A binder at this site must grip a few exposed hydrophobic side chains while accommodating acidic loops, scattered positive charges and a strand whose backbone offers hydrogen bonds. The target was a RING-type E3 ubiquitin transferase from Vitis vinifera, and the binder was a nanobody.

Target sequence: MVSKCLTKTTYHSSDQNQEEAMCTICLEEYKSKEEVGRMKNCGHEYHVGCIRKWLSMKNSCPICKAPALANGLKEE

Starting nanobody: QVQLVESGGGVVQPGRSLRLSCAASGSTSSIDMEGWYRQAPGKQRELVASIIVVSGDTNYADSVKGRFTISRDNSKNTMYLQMNSLKPEDTAVYYCYAAVRITRPEGRRTHRRYWGQGTQVTVSS

In silico complex, binder last:
């Protein structure tokens, strides 16, 4: 069920002007080649490992509290 | 696009209290999380406390639980750290930080961390 909530990408330093993006669960900046999970419902991003652990305990975005599953999706 | 200004540091005796403030200005509606780090001489910067703006949920380092309280006045865009029962081990430069939401074209919401310049807290016997 967690994979239905997330879009996964690999973090790359694609531009030296990029801000220091960070995961607000662990409070660490992303390193190159780390996996980032984007919440499908609200768009907030975290380390994949951090958000999977969070979603195992709570079915909501850590930051905005929006449901992890979008409207029209049901947890099975 | 966010500026953070700390205040409230000082020198106090063990067992006393201080209250730190962190005033945010600029694009403050995009602040999703705020908190405090501290750095003692010769040590790495460490998390003290954090607060989620929307929910008010807080998190604390074990070394300060029960003694420190983080809070936020959303109408003033100001965060506070109440530090009670101060110990010499709490001596450090305290930095406020904010995690600012950056909304990107594909609906991605990423965060960038901004730091204040720090305020010195010294607990001396």

Numbering runs sequentially along each chain, not by an antibody scheme. All structures were predicted, and every effect was computed by comparing modelled interfaces, not measured. Each round mutated the working design, the best sequence found up to that point.

## Round 1: position 113

The mutation was R to K at position 113 in CDR3, where arginine lay against target M22 and hydrogen-bonded to the L27 backbone. The variant was expected to bind more weakly than the starting design. Lysine kept both interactions and binder A99 gained contact with M22, so the contacts did not explain the loss.

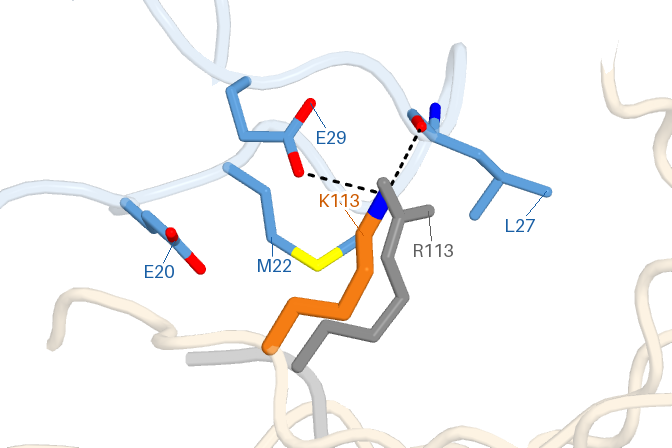
R to K at position 113, with the old side chain gray, the new one orange, and target E20, M22, L27 and E29 blue. Here and below, any dashes link polar atoms that lie close in one sampled model; the text goes by what most predictions agree on, which may be fewer bonds.

## Round 2: positions 101 and 104

Two CDR3 mutations, R to V at position 101 and R to Y at position 104, replaced residues that grazed target H44 and Q18, respectively. Predicted affinity showed no real departure from the working design, which was retained. V101 still grazed H44, Y104 had no stable partner, and binder T110 gained a hydrogen bond to target E45. Both arginines appeared dispensable.

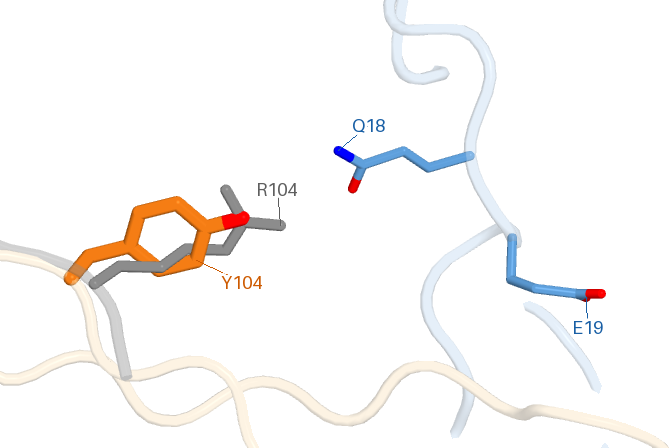
R to Y at position 104, with target Q18 and E19.

## Round 3: positions 107 and 109

G to I at position 107 accompanied R to Y at position 109. G107 skimmed target C42 and G43, while R109 rested on G43 and H44, paired its backbone with G43 and E45, and hydrogen-bonded to the C42 backbone. The variant performed worse in the prediction. Backbone pairing survived and the I107 backbone bonded to target R38, but the C42 bond disappeared, as did one between binder D32 and target H44. Either mutation could have been responsible.

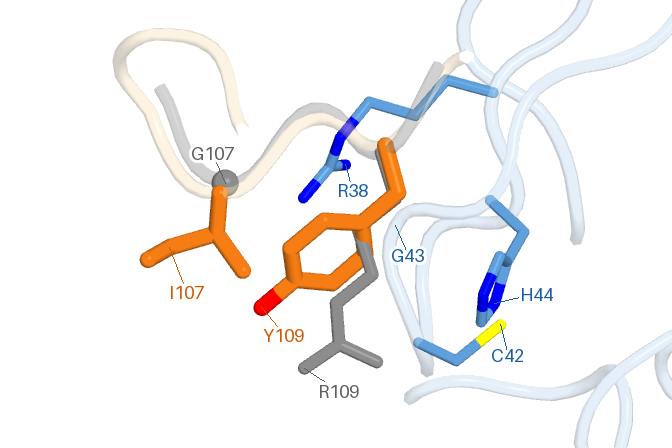
G to I at position 107 and R to Y at position 109, with target R38, C42, G43 and H44.

## Round 4: positions 55 and 57

In CDR2, S to A at position 55 was combined with D to Y at position 57. S55 touched target K65, with which D57 formed a salt bridge. According to the model, the pair greatly decreased binding. A55 still touched K65, but Y57 lay against target W54 and K58 instead, suggesting that the lost charge pair was costly.

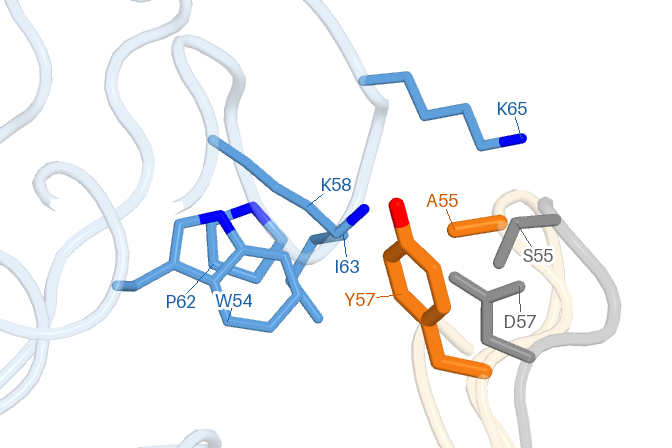
S to A at position 55 and D to Y at position 57, with target W54, K58, P62, I63 and K65.

## Round 5: position 113

R to A at position 113 shortened the side chain that reached target M22 and the L27 backbone. Much weaker binding was expected. Alanine kept the M22 contact but not the L27 hydrogen bond, and binder D32 lost its bond to target H44. Taken with the lysine result, this suggested a need for arginine's reach and broad guanidinium group.

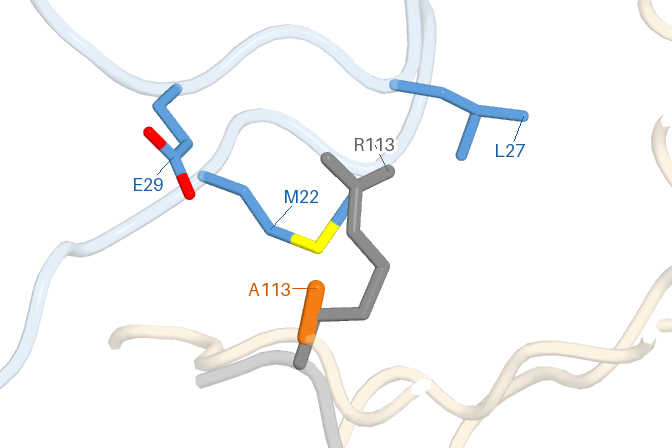
R to A at position 113, with target M22, L27 and E29.

## Round 6: position 57

D to L at position 57 changed only the salt-bridge partner of target K65. Predicted affinity declined. Leucine found no lasting contact, although binder V54 now touched target C64. As in round 4, a hydrophobic residue seemed a poor substitute for a carboxylate facing lysine.

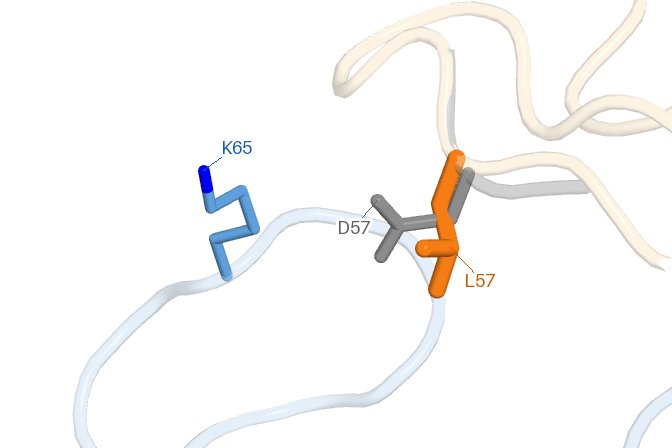
D to L at position 57, with target K65.

## Round 7: position 55

S to M at position 55 enlarged a small polar residue beside target K65. The variant was predicted to perform worse than the working design. Methionine still touched K65 and gained no other partner, leaving the cause unclear.

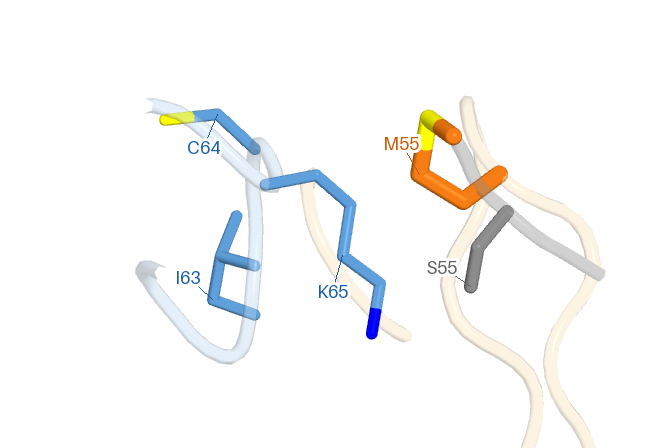
S to M at position 55, with target I63, C64 and K65.

## Round 8: position 97

Y to D at position 97, at the base of CDR3, replaced a ring that only brushed target L27. In the model, this increased binding, and the variant became the working design. D97 made no consistent target contact, so any benefit was probably indirect, perhaps through the positioning of the arginine-rich CDR3.

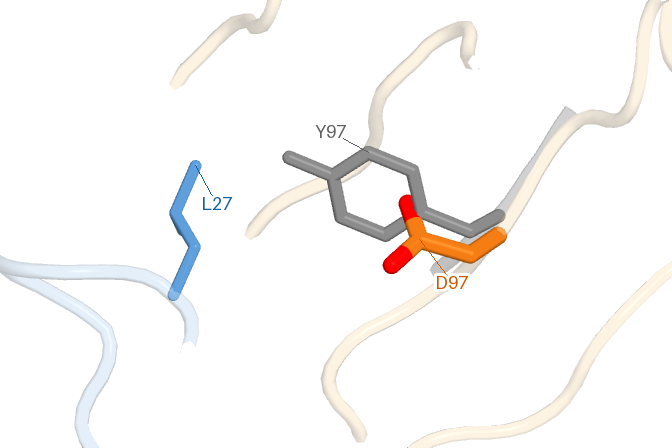
Y to D at position 97, with target L27.

## Round 9: position 113

R to F at position 113 replaced an arginine that now formed a salt bridge with target E29, besides contacting M22 and L27. The variant was expected to bind far more weakly. It could not be placed reliably on the target, so its contacts were unknown, and attributing the loss to arginine's polar interactions remained tentative.

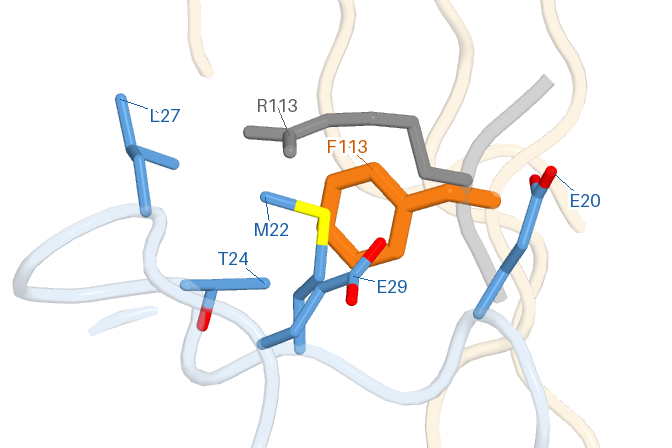
R to F at position 113, with target E20, M22, T24, L27 and E29.

## Round 10: position 32

In CDR1, D to S at position 32 altered a residue that hydrogen-bonded to target H44 and leaned on I63. Computed affinity fell below that of the working design. Serine retained the I63 contact, now shared with binder H111, but lost the H44 bond, plausibly because it was shorter and uncharged.

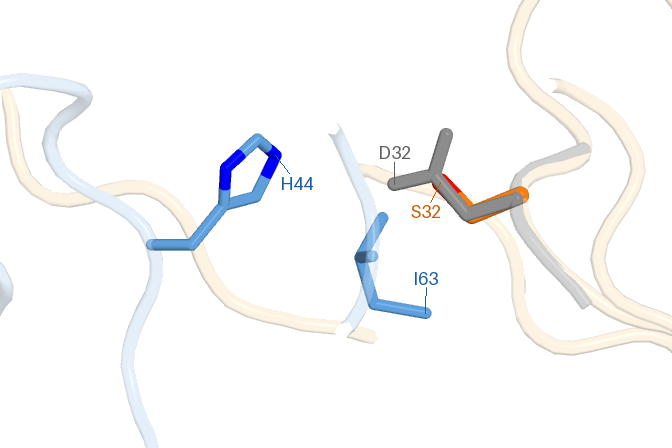
D to S at position 32, with target H44 and I63.

## Round 11: position 112

R to Y at position 112 changed a CDR3 residue in marginal contact with target E20. The variant performed better in the prediction and was carried forward. Tyrosine lay across target E19, E20 and A21, and binder T110 gained a hydrogen bond to target E45. Despite its acidity, this loop apparently offered more to a flat ring than to a loosely engaged positive charge.

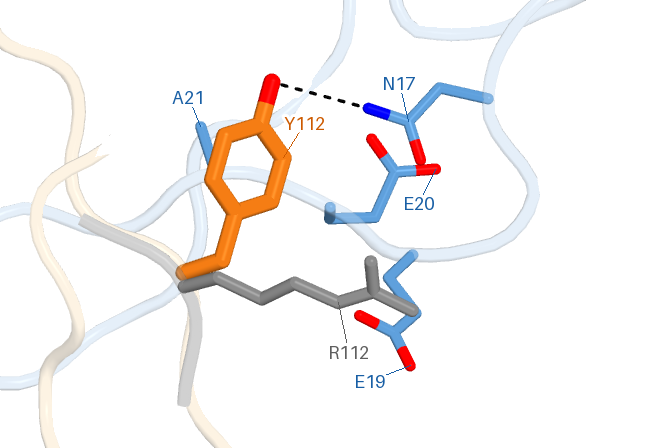
R to Y at position 112, with target N17, E19, E20 and A21.

## Round 12: position 112

Y to P at position 112 replaced the ring covering target E19, E20 and A21. According to the model, binding decreased sharply. Proline scarcely reached those residues, and binder T110 and R113 lost their links to target E45 and E29, respectively. Its constrained backbone may have displaced these neighbours.

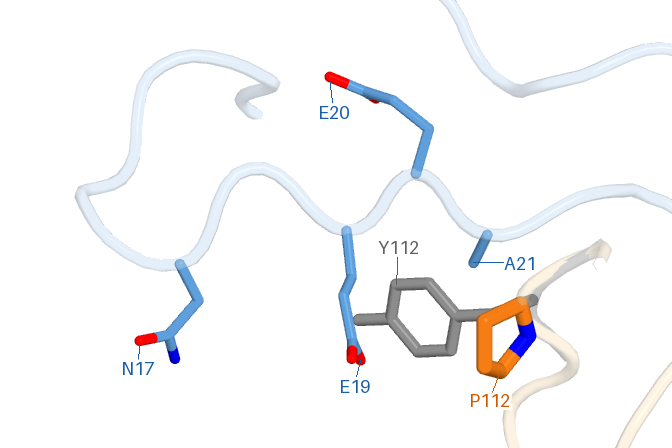
Y to P at position 112, with target N17, E19, E20 and A21.

## Round 13: position 113

R to F at position 113 recurred, now alongside Y112, with arginine still engaging target M22, L27 and E29. Weaker binding was expected. Phenylalanine settled against target M22, T24 and L27 but could form neither the backbone hydrogen bond nor the salt bridge. The added packing apparently did not compensate.

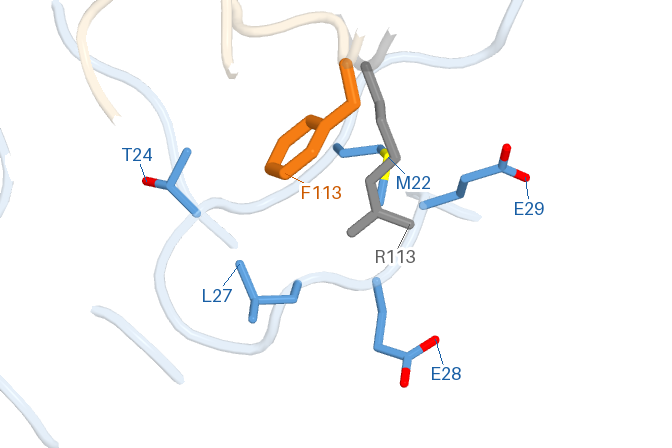
R to F at position 113, with target M22, T24, L27, E28 and E29.

## Round 14: positions 107 and 114

G to R at position 107 was paired with Y to F at position 114. G107 lightly touched target R38, C42 and G43, and Y114 grazed E19. Predicted affinity declined steeply. R107 reached target T9 and Y11 and formed a salt bridge with E45, while F114 and binder R104 engaged target E19. Binder R108, however, lost its hold on target R38 and E45. The new arginine may have competed with it, although neither mutation was tested alone.

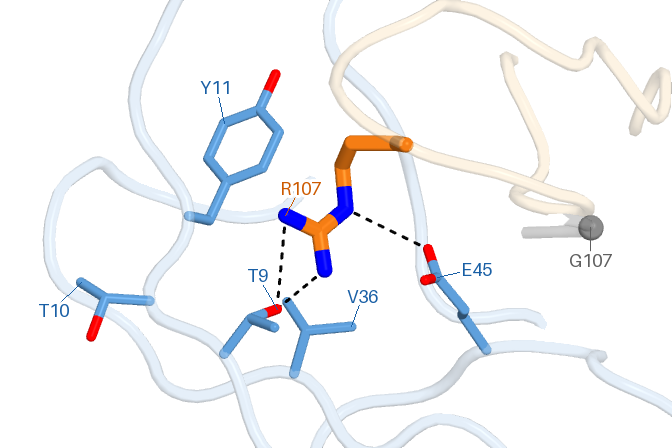
G to R at position 107, with the old binder superimposed on the new pose and target T9, T10, Y11, V36 and E45 drawn.

## Round 15: positions 101 and 110

R to E at position 101 came with T to V at position 110. R101 grazed target H44, and T110 hydrogen-bonded to target E45. The variant was predicted to perform better and became the working design. E101 hydrogen-bonded to H44, whereas V110 only brushed target A21 and E45. Binder E106 gained a salt bridge to target R38, and binder H111 met target I63. These gains probably outweighed the lost threonine bond, but could not be assigned to either mutation alone.

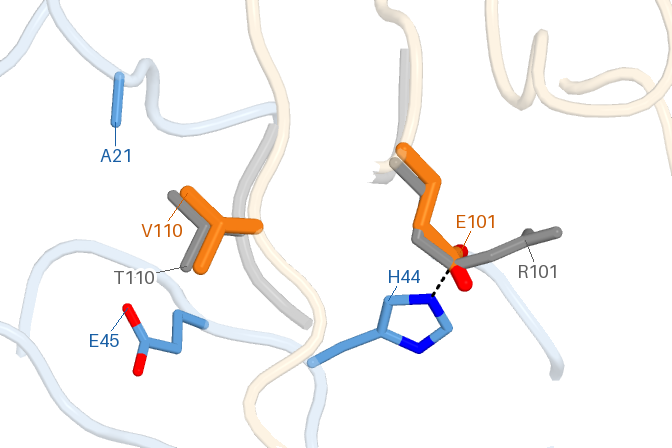
R to E at position 101 and T to V at position 110, with target A21, H44 and E45.

## Round 16: position 108

R to Y at position 108 replaced a residue that rested against target R38 and E45 and formed a salt bridge with the latter. In the model, this decreased binding. Tyrosine kept only the R38 contact, and binder E106 lost its bridge to R38, suggesting that R108 supported a network of charge pairs.

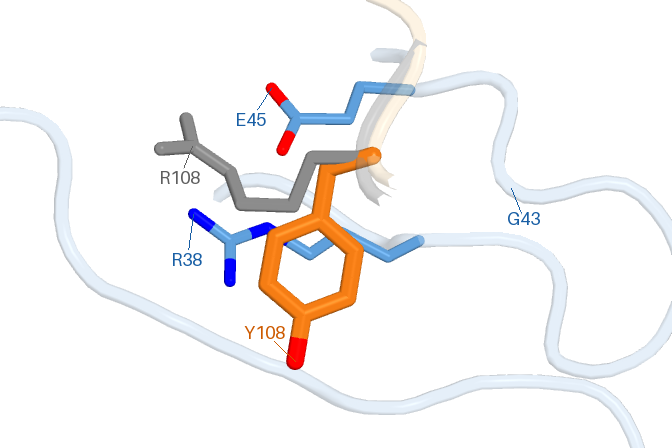
R to Y at position 108, with target R38, G43 and E45.

## Round 17: positions 101 and 109

E to F at position 101 and R to P at position 109 altered a hydrogen-bond partner of target H44 and the residue bound along target C42 to E45. Far weaker binding was expected, and no dependable binding geometry emerged. Proline lacks the amide hydrogen used in strand pairing, and phenylalanine cannot replace a carboxylate, so either could have contributed.

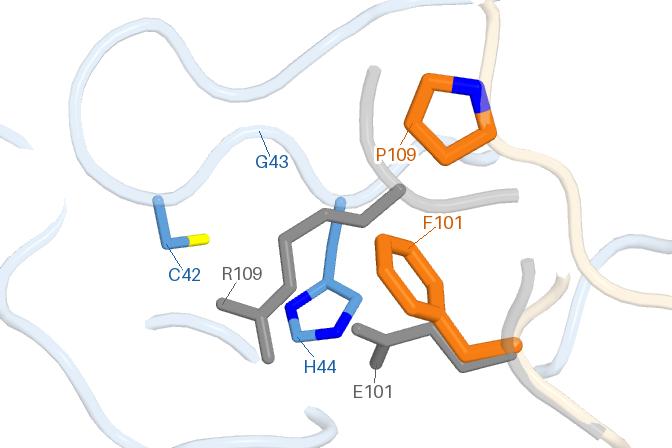
E to F at position 101 and R to P at position 109, superimposed on the earlier design's pose, with target C42, G43 and H44.

## Round 18: position 52

I to V at position 52 trimmed a CDR2 side chain resting on target I63. Predicted affinity was essentially unchanged, and isoleucine was retained. Valine only skimmed target P62 and I63, so the closer contact seemed to contribute little.

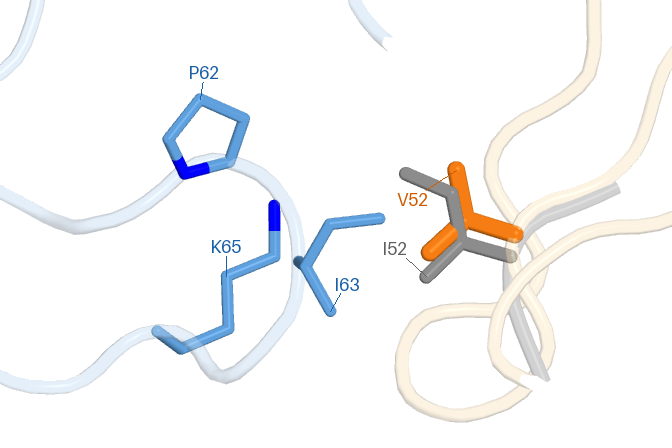
I to V at position 52, with target P62, I63 and K65.

## Round 19: position 114

Y to D at position 114 replaced a ring in glancing contact with target E19. The variant performed on par with the working design in the prediction and was not adopted. Aspartate placed a like charge near E19 without evident cost, perhaps because solvent screened this peripheral position.

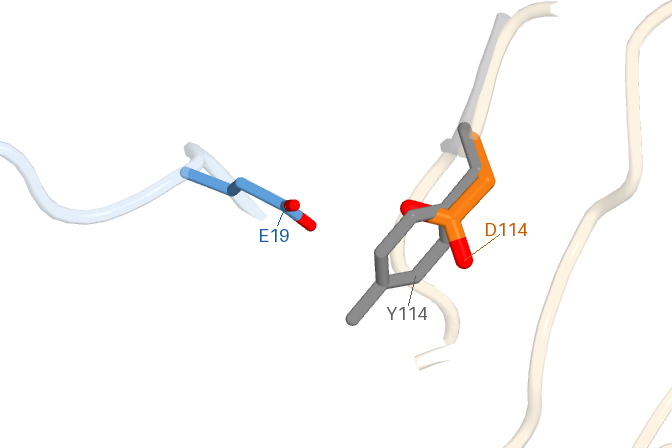
Y to D at position 114, with target E19.

## Final design and target preferences

The best design came from round 15 and was predicted to bind far better than the start. It carried Y to D at position 97, R to E at position 101, T to V at position 110 and R to Y at position 112.

Final nanobody: QVQLVESGGGVVQPGRSLRLSCAASGSTSSIDMEGWYRQAPGKQRELVASIIVVSGDTNYADSVKGRFTISRDNSKNTMYLQMNSLKPEDTAVYYCDAAVEITRPEGRRVHYRYWGQGTQVTVSS

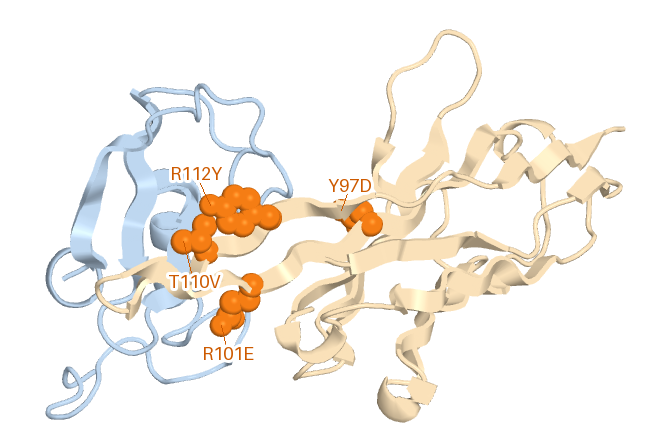
The final complex, with the target pale blue, the binder pale orange and side chains differing from the start as orange spheres.

The predictions favored a CDR3 held by backbone hydrogen bonds, from R109 to target G43 and E45 and from H111 to target M22. Around these, they favored specific charge pairs: binder R113 with target E29, R108 with target E45, and D57 with target K65. An aromatic ring at position 112 suited target E19 to A21, and a carboxylate suited target H44, supplied first by D32 and finally by E101, which arrived together with V110. Aspartate was preferred to tyrosine at position 97 without a direct contact. Binder M33 and L47 covered target L27 but were never varied.

Positions 52, 104 and 114 tolerated some change. The predictions disfavored trading salt bridges for hydrophobic contacts, replacing R113 even with lysine, and placing methionine at position 55. Variants with proline at 109 or 112, or a large residue at 107, also fared worse, although positions 107 and 109 were changed only in pairs of mutations.